The target was the bacterial small ribosomal subunit protein bS20.

Target sequence: MPIIKSAIKRVRVEARRQKRNTITKNRYKELVKEFTALIGNGKTDEAAKLFPIVQKSLDMAVKKNLLHKNNVARKKSSLAKMLGNKPAANTETKPAAKKAPAKKEA

Starting antibody Fv, numbered sequentially along each chain: VH: QVQLVQSGAELKKPGSSVKVSCKASGYTLTDSYINWVKQAPGQGLEWIGRILFVASSAHYNQDFKDKATLTVDKSTNTAYMELSSLRSEDTAVYYCARDWGNDYNDWGQGTLVTVSS VL: DIQMTQSPSTLSASVGDRVTITCKASENVIYFLSWYQQKPGKAPKLLIYGIDDLETGVPSRFSGSGSGTDFTLTISSLQPDDFATYYCGQEKKLPVTFGQGTKVEVK

Folding the sequences together gives this model.
């Protein structure tokens, strides 16, 4: 009797964990997609405001063992470079575009 | 507790525009999407689009891409939906809804927009 | 676009009845399926998210089940407060789409 109840509880815990992991994964992937789209459209100020939230979602994925700590560190660094780099050439002809920060690294 | 309060009912003529507000009280909308949903009289729910509050990043249903414009004002914690070139088929109740994750947890009370000549 | 098909469109029931409403998605929505309750003149209210998780304050007589494309909302013993229109909705893929609704009315 206790073994059967323990096995049922383990299956329910695993199913609930899998569901949360899927939601967490969808969340960080969606936010990274939003961020990269903002950068690609020259909306660097908006991307900068989103970046802390992207980082939090990636950290949650590490906490839930969906991503490795080192992989997240590399991803955060890659995304941070996008924020410091201008994705278009140095020609800014549209007045509505925010002034992107100059390329930070050589 | 989050509460979404929408602006009042609007009576509009064809060809005009309307801007509906959705103000949050008691909360931070920073990492939330604000969704907009249309319900024509006696009809079901139709998703117009959503806007990620912190980034002002809007996504639209293709059917509303040329009808609706979504914006936010972070200083007043308010989301807006503007409907342009109003026609009689735009007569509906319009809801805003906050998305915490992937679910519409909190809904505004709705704004009736009536378009008649 | 993912199309959501509810059945039945209208359901007549009495207090105490077990009520079952079905929702079918045209594509796999994984876990991104929610159920909403709407009463006349009121905004929709979230009942169930993630197929089977009850929103805070929702009575335990409500339950959700299903997977992939086929989902069910069950009210184990209908109460007077439960006469309303019910919608399923998916958020797996934009545009967000809803079922046509199921009106649960007094028999």
């Amino acid at each position: 009797m206790p073994i059967i109840k323990s096995a049922i509880k383990r299956v329910r815990v695993e199913a609930r964990r899998q569901k949360r992991n899927t939601i967490t994964k969808n969340r960080y992937k969606e936010l990274v997609k939003e961020f990269t789209a903002l950068i690609g459209n020259g909306k660097t100020d908006e991307a900068a405001k989103l970046f802390p939230i992207v980082q939090k979602s990636l950290d949650m994925a590490v906490k839930k063992n969906l991503l490795h700590k080192n992989n997240v560190a590399r991803k955060k660094s890659s995304l941070a470079k996008m924020l410091g780099n201008k994705p278009a050439a140095n020609t800014e002809t549209k007045p509505a575009a925010k002034k992107a920060p100059a390329k930070k690294e050589a | 507790q989050v509460q979404l309060v929408q602006s009042g009912a609007e009576l509009k003529k064809p060809g005009s525009s309307v801007k509906v507000s959705c103000k949050a009280s008691g909360y931070t909308l920073t990492d939330s999407y604000i969704n907009w949903v249309k319900q024509a009289p006696g009809q079901g729910l139709e998703w117009i689009g959503r806007i990620l509050f912190v980034a002002s990043s809007a996504h639209y249903n293709q059917d509303f891409k040329d009808k609706a414009t979504l914006t936010v004002d972070k200083s007043t914690n308010t989301a807006y939906m503007e409907l342009s070139s109003l026609r009689s088929e735009d007569t509906a109740v319009y809801y805003c809804a906050r998305d915490w994750g992937n679910d519409y947890n909190d809904w505004g009370q709705g704004t009736l927009v009536t378009v008649s000549s | 676009d993912i199309q959501m098909t509810q059945s039945p469109s209208t359901l007549s029931a009495s207090v105490g009845d077990r009520v079952t409403i079905t929702c079918k998605a045209s594509e796999n929505v994984i876990y991104f399926l929610s159920w909403y309750q709407q009463k006349p003149g009121k905004a929709p209210k979230l009942l169930i998210y993630g197929i089977d998780d009850l929103e805070t304050g929702v009575p335990s007589r409500f339950s959700g089940s299903g997977s992939g494309t086929d989902f069910t909302l069950t009210i184990s013993s209908l109460q007077p407060d439960d006469f309303a229109t019910y919608y399923c909705g998916q958020e797996k893929k934009l545009p967000v789409t809803f079922g046509q609704g199921t009106k649960v009315e007094v028999k």

All complexes described here were modeled, and every binding outcome is a prediction drawn from them, not a measurement.

The first mutant, heavy-chain A55M, came out far behind the starting design in the prediction. The alanine, in CDR-H2, had only grazed target L38 and E46, and with methionine the antibody could not be placed reliably. There may have been too little room for a long side chain. The starting design remained the baseline.

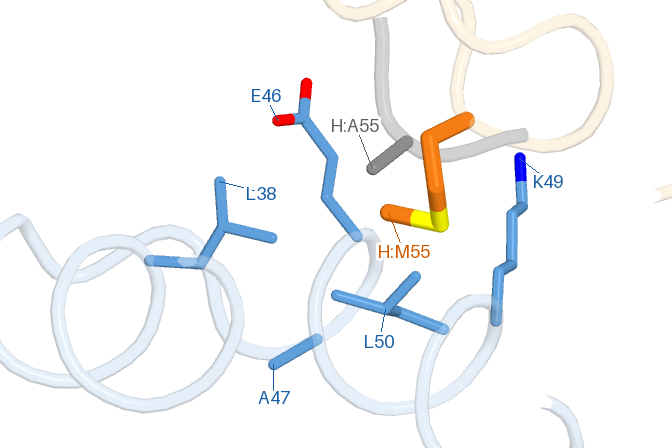
Heavy-chain A55M near target L38, E46, K49 and L50, with the old side chain gray, the new one orange and target residues blue. In every panel, a dashed line is a polar contact in that particular model; some don't hold up in repeat predictions, and the text doesn't count them.

Light-chain Y31H was a poorer predicted binder and was dropped. The CDR-L1 tyrosine had rested against target K19 and T22, whereas the smaller histidine ring reached only K19, suggesting that coverage of this patch mattered. A salt bridge from light-chain D53 to target R16 also disappeared.

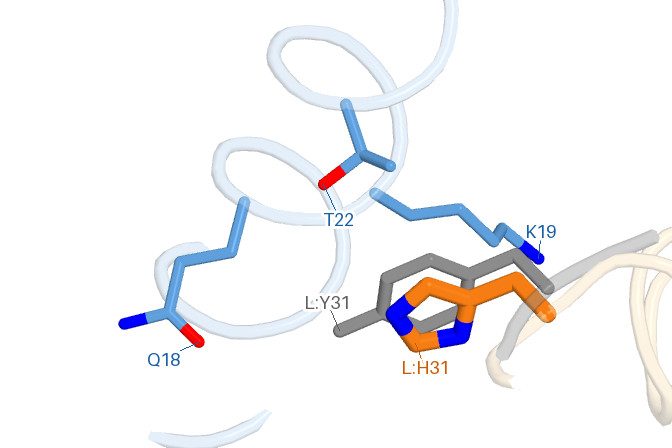
Light-chain Y31H beside target Q18, K19 and T22.

With light-chain Y31D, the prediction fell far behind the baseline. Aspartate could in principle pair with target K19, but no dependable binding arrangement emerged. A short, charged side chain apparently could not replace the ring's packing against target K19 and T22, and tyrosine stayed.

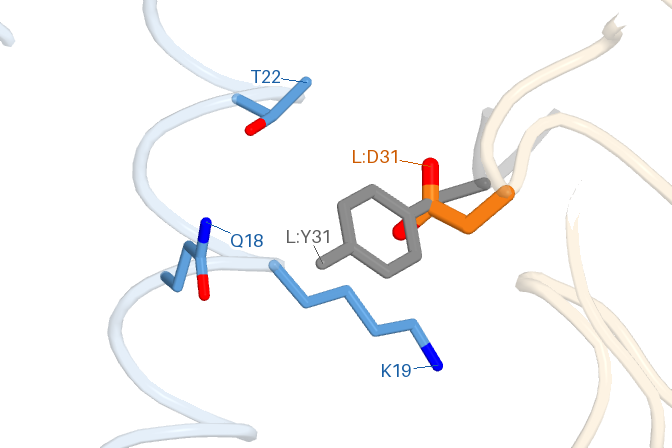
Light-chain Y31D laid onto the earlier design's pose, with target Q18, K19 and T22.

Heavy-chain Y33L made a much poorer predicted binder. This CDR-H1 tyrosine had hydrogen-bonded to target E30 and E34 while lying against E30. Leucine has no hydroxyl to offer a carboxylate, which may be why the mutant's placement became uncertain. The edit was discarded.

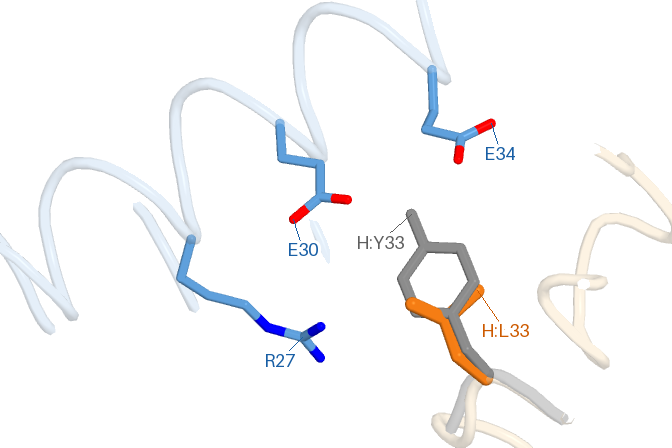
Heavy-chain Y33L superimposed on the earlier design's pose, with target R27, E30 and E34.

Heavy-chain D99N came out ahead in the prediction and became the baseline. Neither residue at this CDR-H3 position made lasting contact with the target, and the bridge from light-chain D53 to target R16 was lost, so the contacts did not explain the gain. Removing a charge may have acted indirectly on the loop.

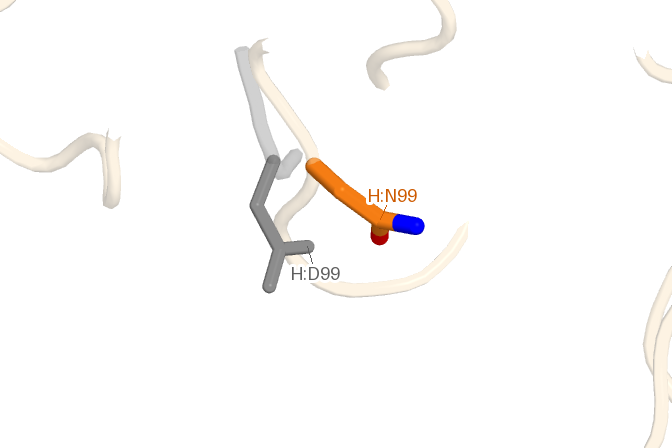
Heavy-chain D99N, with no target residue close enough to draw.

Heavy-chain T28S left predicted binding about level and was not kept. The edit removed a methyl group in CDR-H1, at a position where neither threonine nor serine consistently met the target.

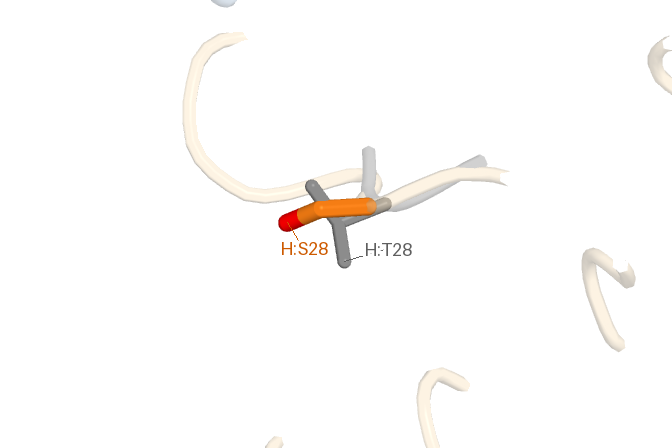
Heavy-chain T28S, with no target residue within drawing range.

The light-chain mutant I30L+G50N was a better predicted binder. In CDR-L1, leucine settled against target T22, which isoleucine had only brushed. In CDR-L2, asparagine preserved glycine's backbone hydrogen bond to target K19 and added packing against target I23. A closer fit along the helix probably helped, though this comparison could not divide the credit. Both edits joined the baseline.

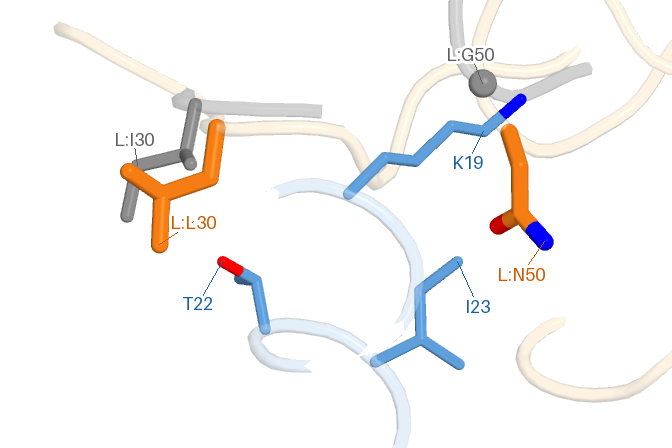
Light-chain I30L+G50N alongside target K19, T22 and I23.

Heavy-chain R50H finished far behind in the prediction, so arginine was retained. It had formed a salt bridge from CDR-H2 to target E30, and the mutant yielded no trustworthy complex. Histidine, shorter and mostly neutral, probably lacked the reach and charge for this acidic patch.

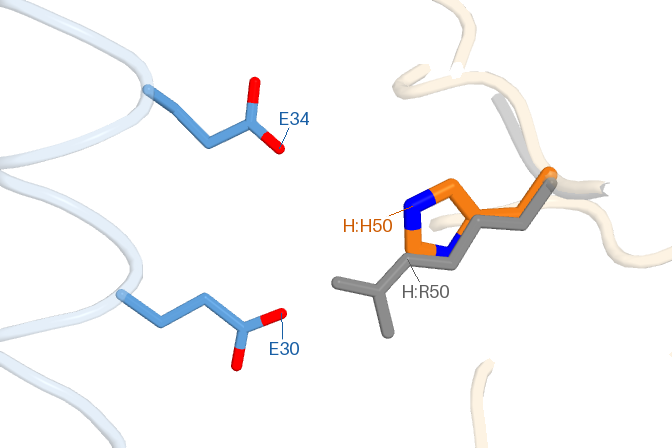
Heavy-chain R50H laid onto the earlier design's pose, with target E30 and E34.

Light-chain L30D+L94S roughly tied with the baseline in the prediction and was not carried forward. Aspartate kept only a faint touch on target T22, while serine in CDR-L3 skimmed target K99, where leucine had had no regular partner. The antibody shifted, bringing light-chain N50 against target K19 and breaking the bridge from heavy-chain R50 to target E30. Gains and losses may have canceled.

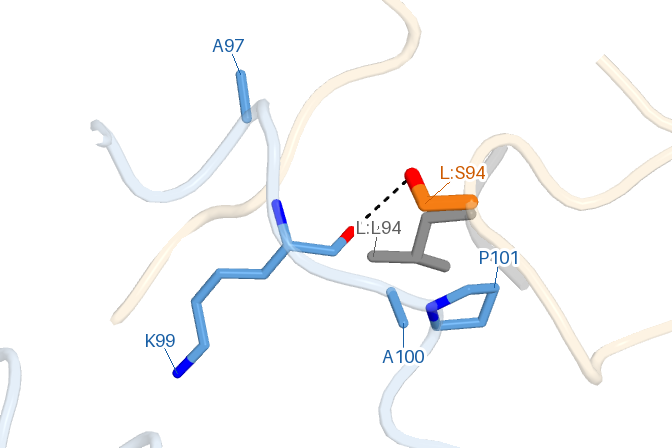
Light-chain L94S near target A97, K99, A100 and P101, with the old binder laid onto the new pose.

Light-chain D52Q proved a far poorer predicted binder and was rejected. The CDR-L2 aspartate had made a salt bridge with target K19, which neutral glutamine scarcely contacted. New packing of light-chain N50 on that lysine did not compensate, suggesting that the charge pairing was important.

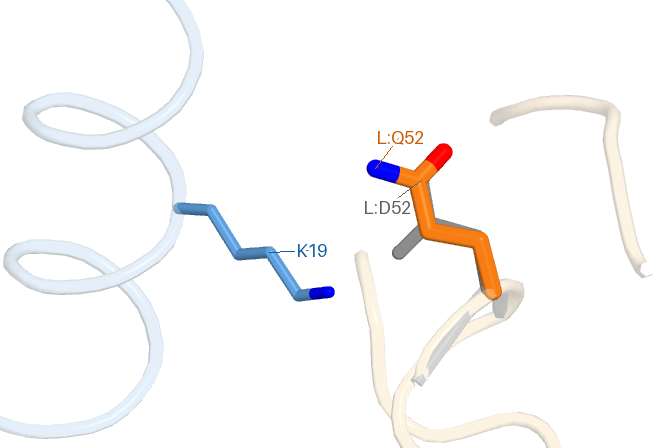
Light-chain D52Q and target K19, with the old binder laid onto the new pose.

Heavy-chain V54A came out behind in the prediction. From CDR-H2, valine had nestled against target K49, L50 and I53, while alanine only just reached K49 and I53. Heavy-chain Y33 also lost its hydrogen bond and packing with target E30. A lone methyl group seemed too small for this largely nonpolar surface, and valine stayed.

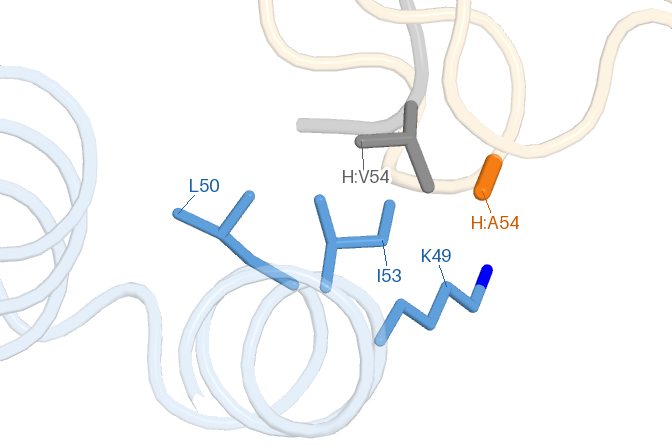
Heavy-chain V54A facing target K49, L50 and I53.

Heavy-chain G101F gave a better predicted binder and entered the baseline. The CDR-H3 glycine had made no persistent contact, but phenylalanine lay against target R27, E30 and L31. In the same loop, W100 gained packing on target L31 and I53, and D103 formed a salt bridge with target R27. Engaging the loop apparently outweighed the loss of the contacts that heavy-chain Y33 and R50 had made with target E30.

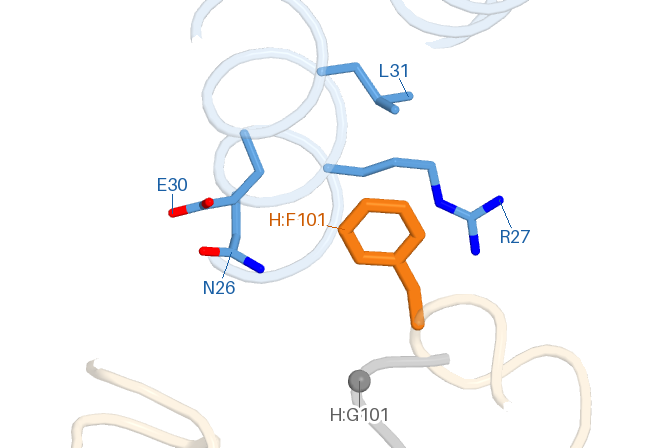
Heavy-chain G101F among target N26, R27, E30 and L31.

The combination heavy-chain Y33F + light-chain D53F landed far behind in the prediction and was set aside. It removed both the hydroxyl that bonded to target E34 and a carboxylate paired with target K19, and the resulting complex was poorly defined. Either polar loss, or both, could have been responsible.

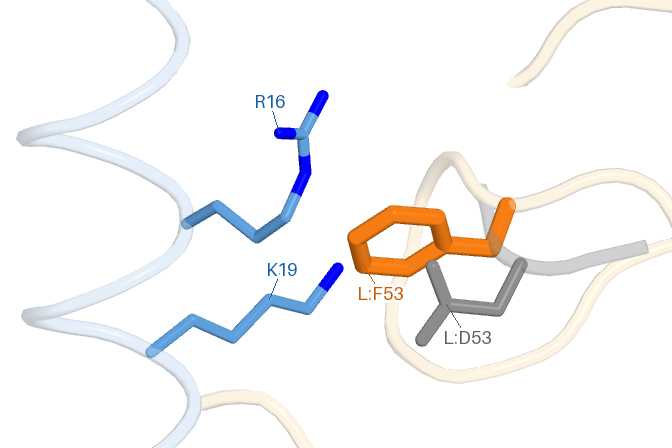
Light-chain D53F near target R16 and K19.

The reversion light-chain N50G made little difference to predicted binding, and the baseline kept asparagine. Glycine retained the backbone hydrogen bond to target K19 but gave up packing on K19 and I23, while light-chain L30 regained close contact with target T22. The asparagine side chain thus appeared dispensable in this background.

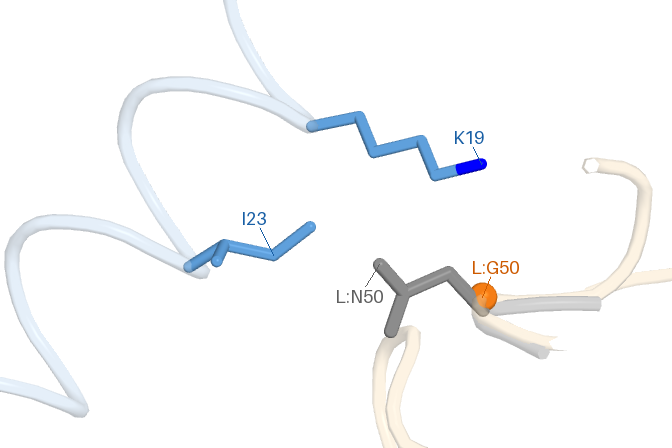
Light-chain N50G beside target K19 and I23.

Light-chain Y31M was a much poorer predicted binder and was not adopted. Methionine still lay against target K19 and T22, as tyrosine had, but neighboring light-chain F32 lost its packing on target I23. The tyrosine ring may have helped position that neighbor, although so modest a contact change did not fully explain the size of the drop.

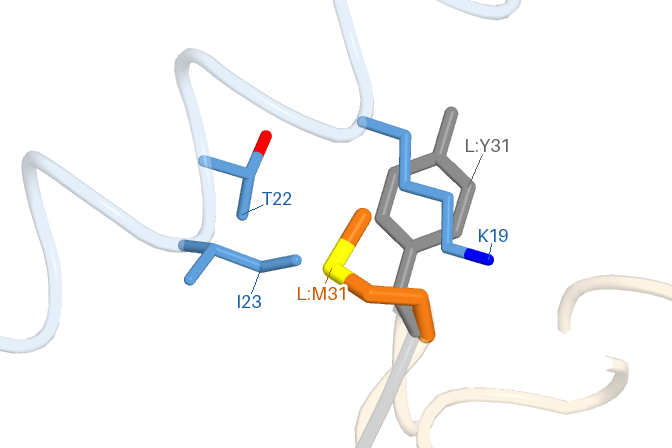
Light-chain Y31M with target K19, T22 and I23, the old binder laid onto the new pose.

The best design combined heavy-chain D99N+G101F with light-chain I30L+G50N. It came out far ahead of the start in the prediction, with a confidently modeled interface.

Final sequence: VH: QVQLVQSGAELKKPGSSVKVSCKASGYTLTDSYINWVKQAPGQGLEWIGRILFVASSAHYNQDFKDKATLTVDKSTNTAYMELSSLRSEDTAVYYCARNWFNDYNDWGQGTLVTVSS VL: DIQMTQSPSTLSASVGDRVTITCKASENVLYFLSWYQQKPGKAPKLLIYNIDDLETGVPSRFSGSGSGTDFTLTISSLQPDDFATYYCGQEKKLPVTFGQGTKVEVK

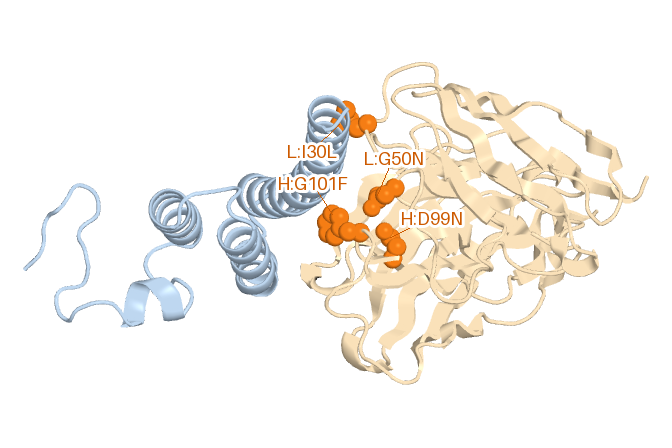
The whole final complex, with the target pale blue, the binder pale orange and side chains that differ from the start as orange spheres.

The predictions favored a binder that met this helical surface with matching charges and close packing. Around target K19, that meant acidic side chains at light-chain 52 and 53, with the clearer evidence for D52. Beside them, aromatic light-chain Y31 and F32 covered target K19, T22, I23 and N26, and tyrosine outperformed histidine, aspartate and methionine at position 31. Target E34 was best served by hydrogen-bond donors and a long positive side chain, supplied in the final complex by heavy-chain Y33, S57 and R50.

The nonpolar surface around target L31, L50 and I53 favored hydrophobic partners: heavy-chain L52 and V54, and the rings of W100 and F101, with D103 pairing with target R27 nearby. Neutral asparagine was preferred to aspartate at heavy-chain 99, while heavy-chain 28 and light-chain 30, 50 and 94 tolerated the changes tried. The predictions argued against a long side chain at heavy-chain 55, a smaller one at heavy-chain 54, replacing heavy-chain Y33 or light-chain Y31, and removing the charge of heavy-chain R50 or light-chain D52.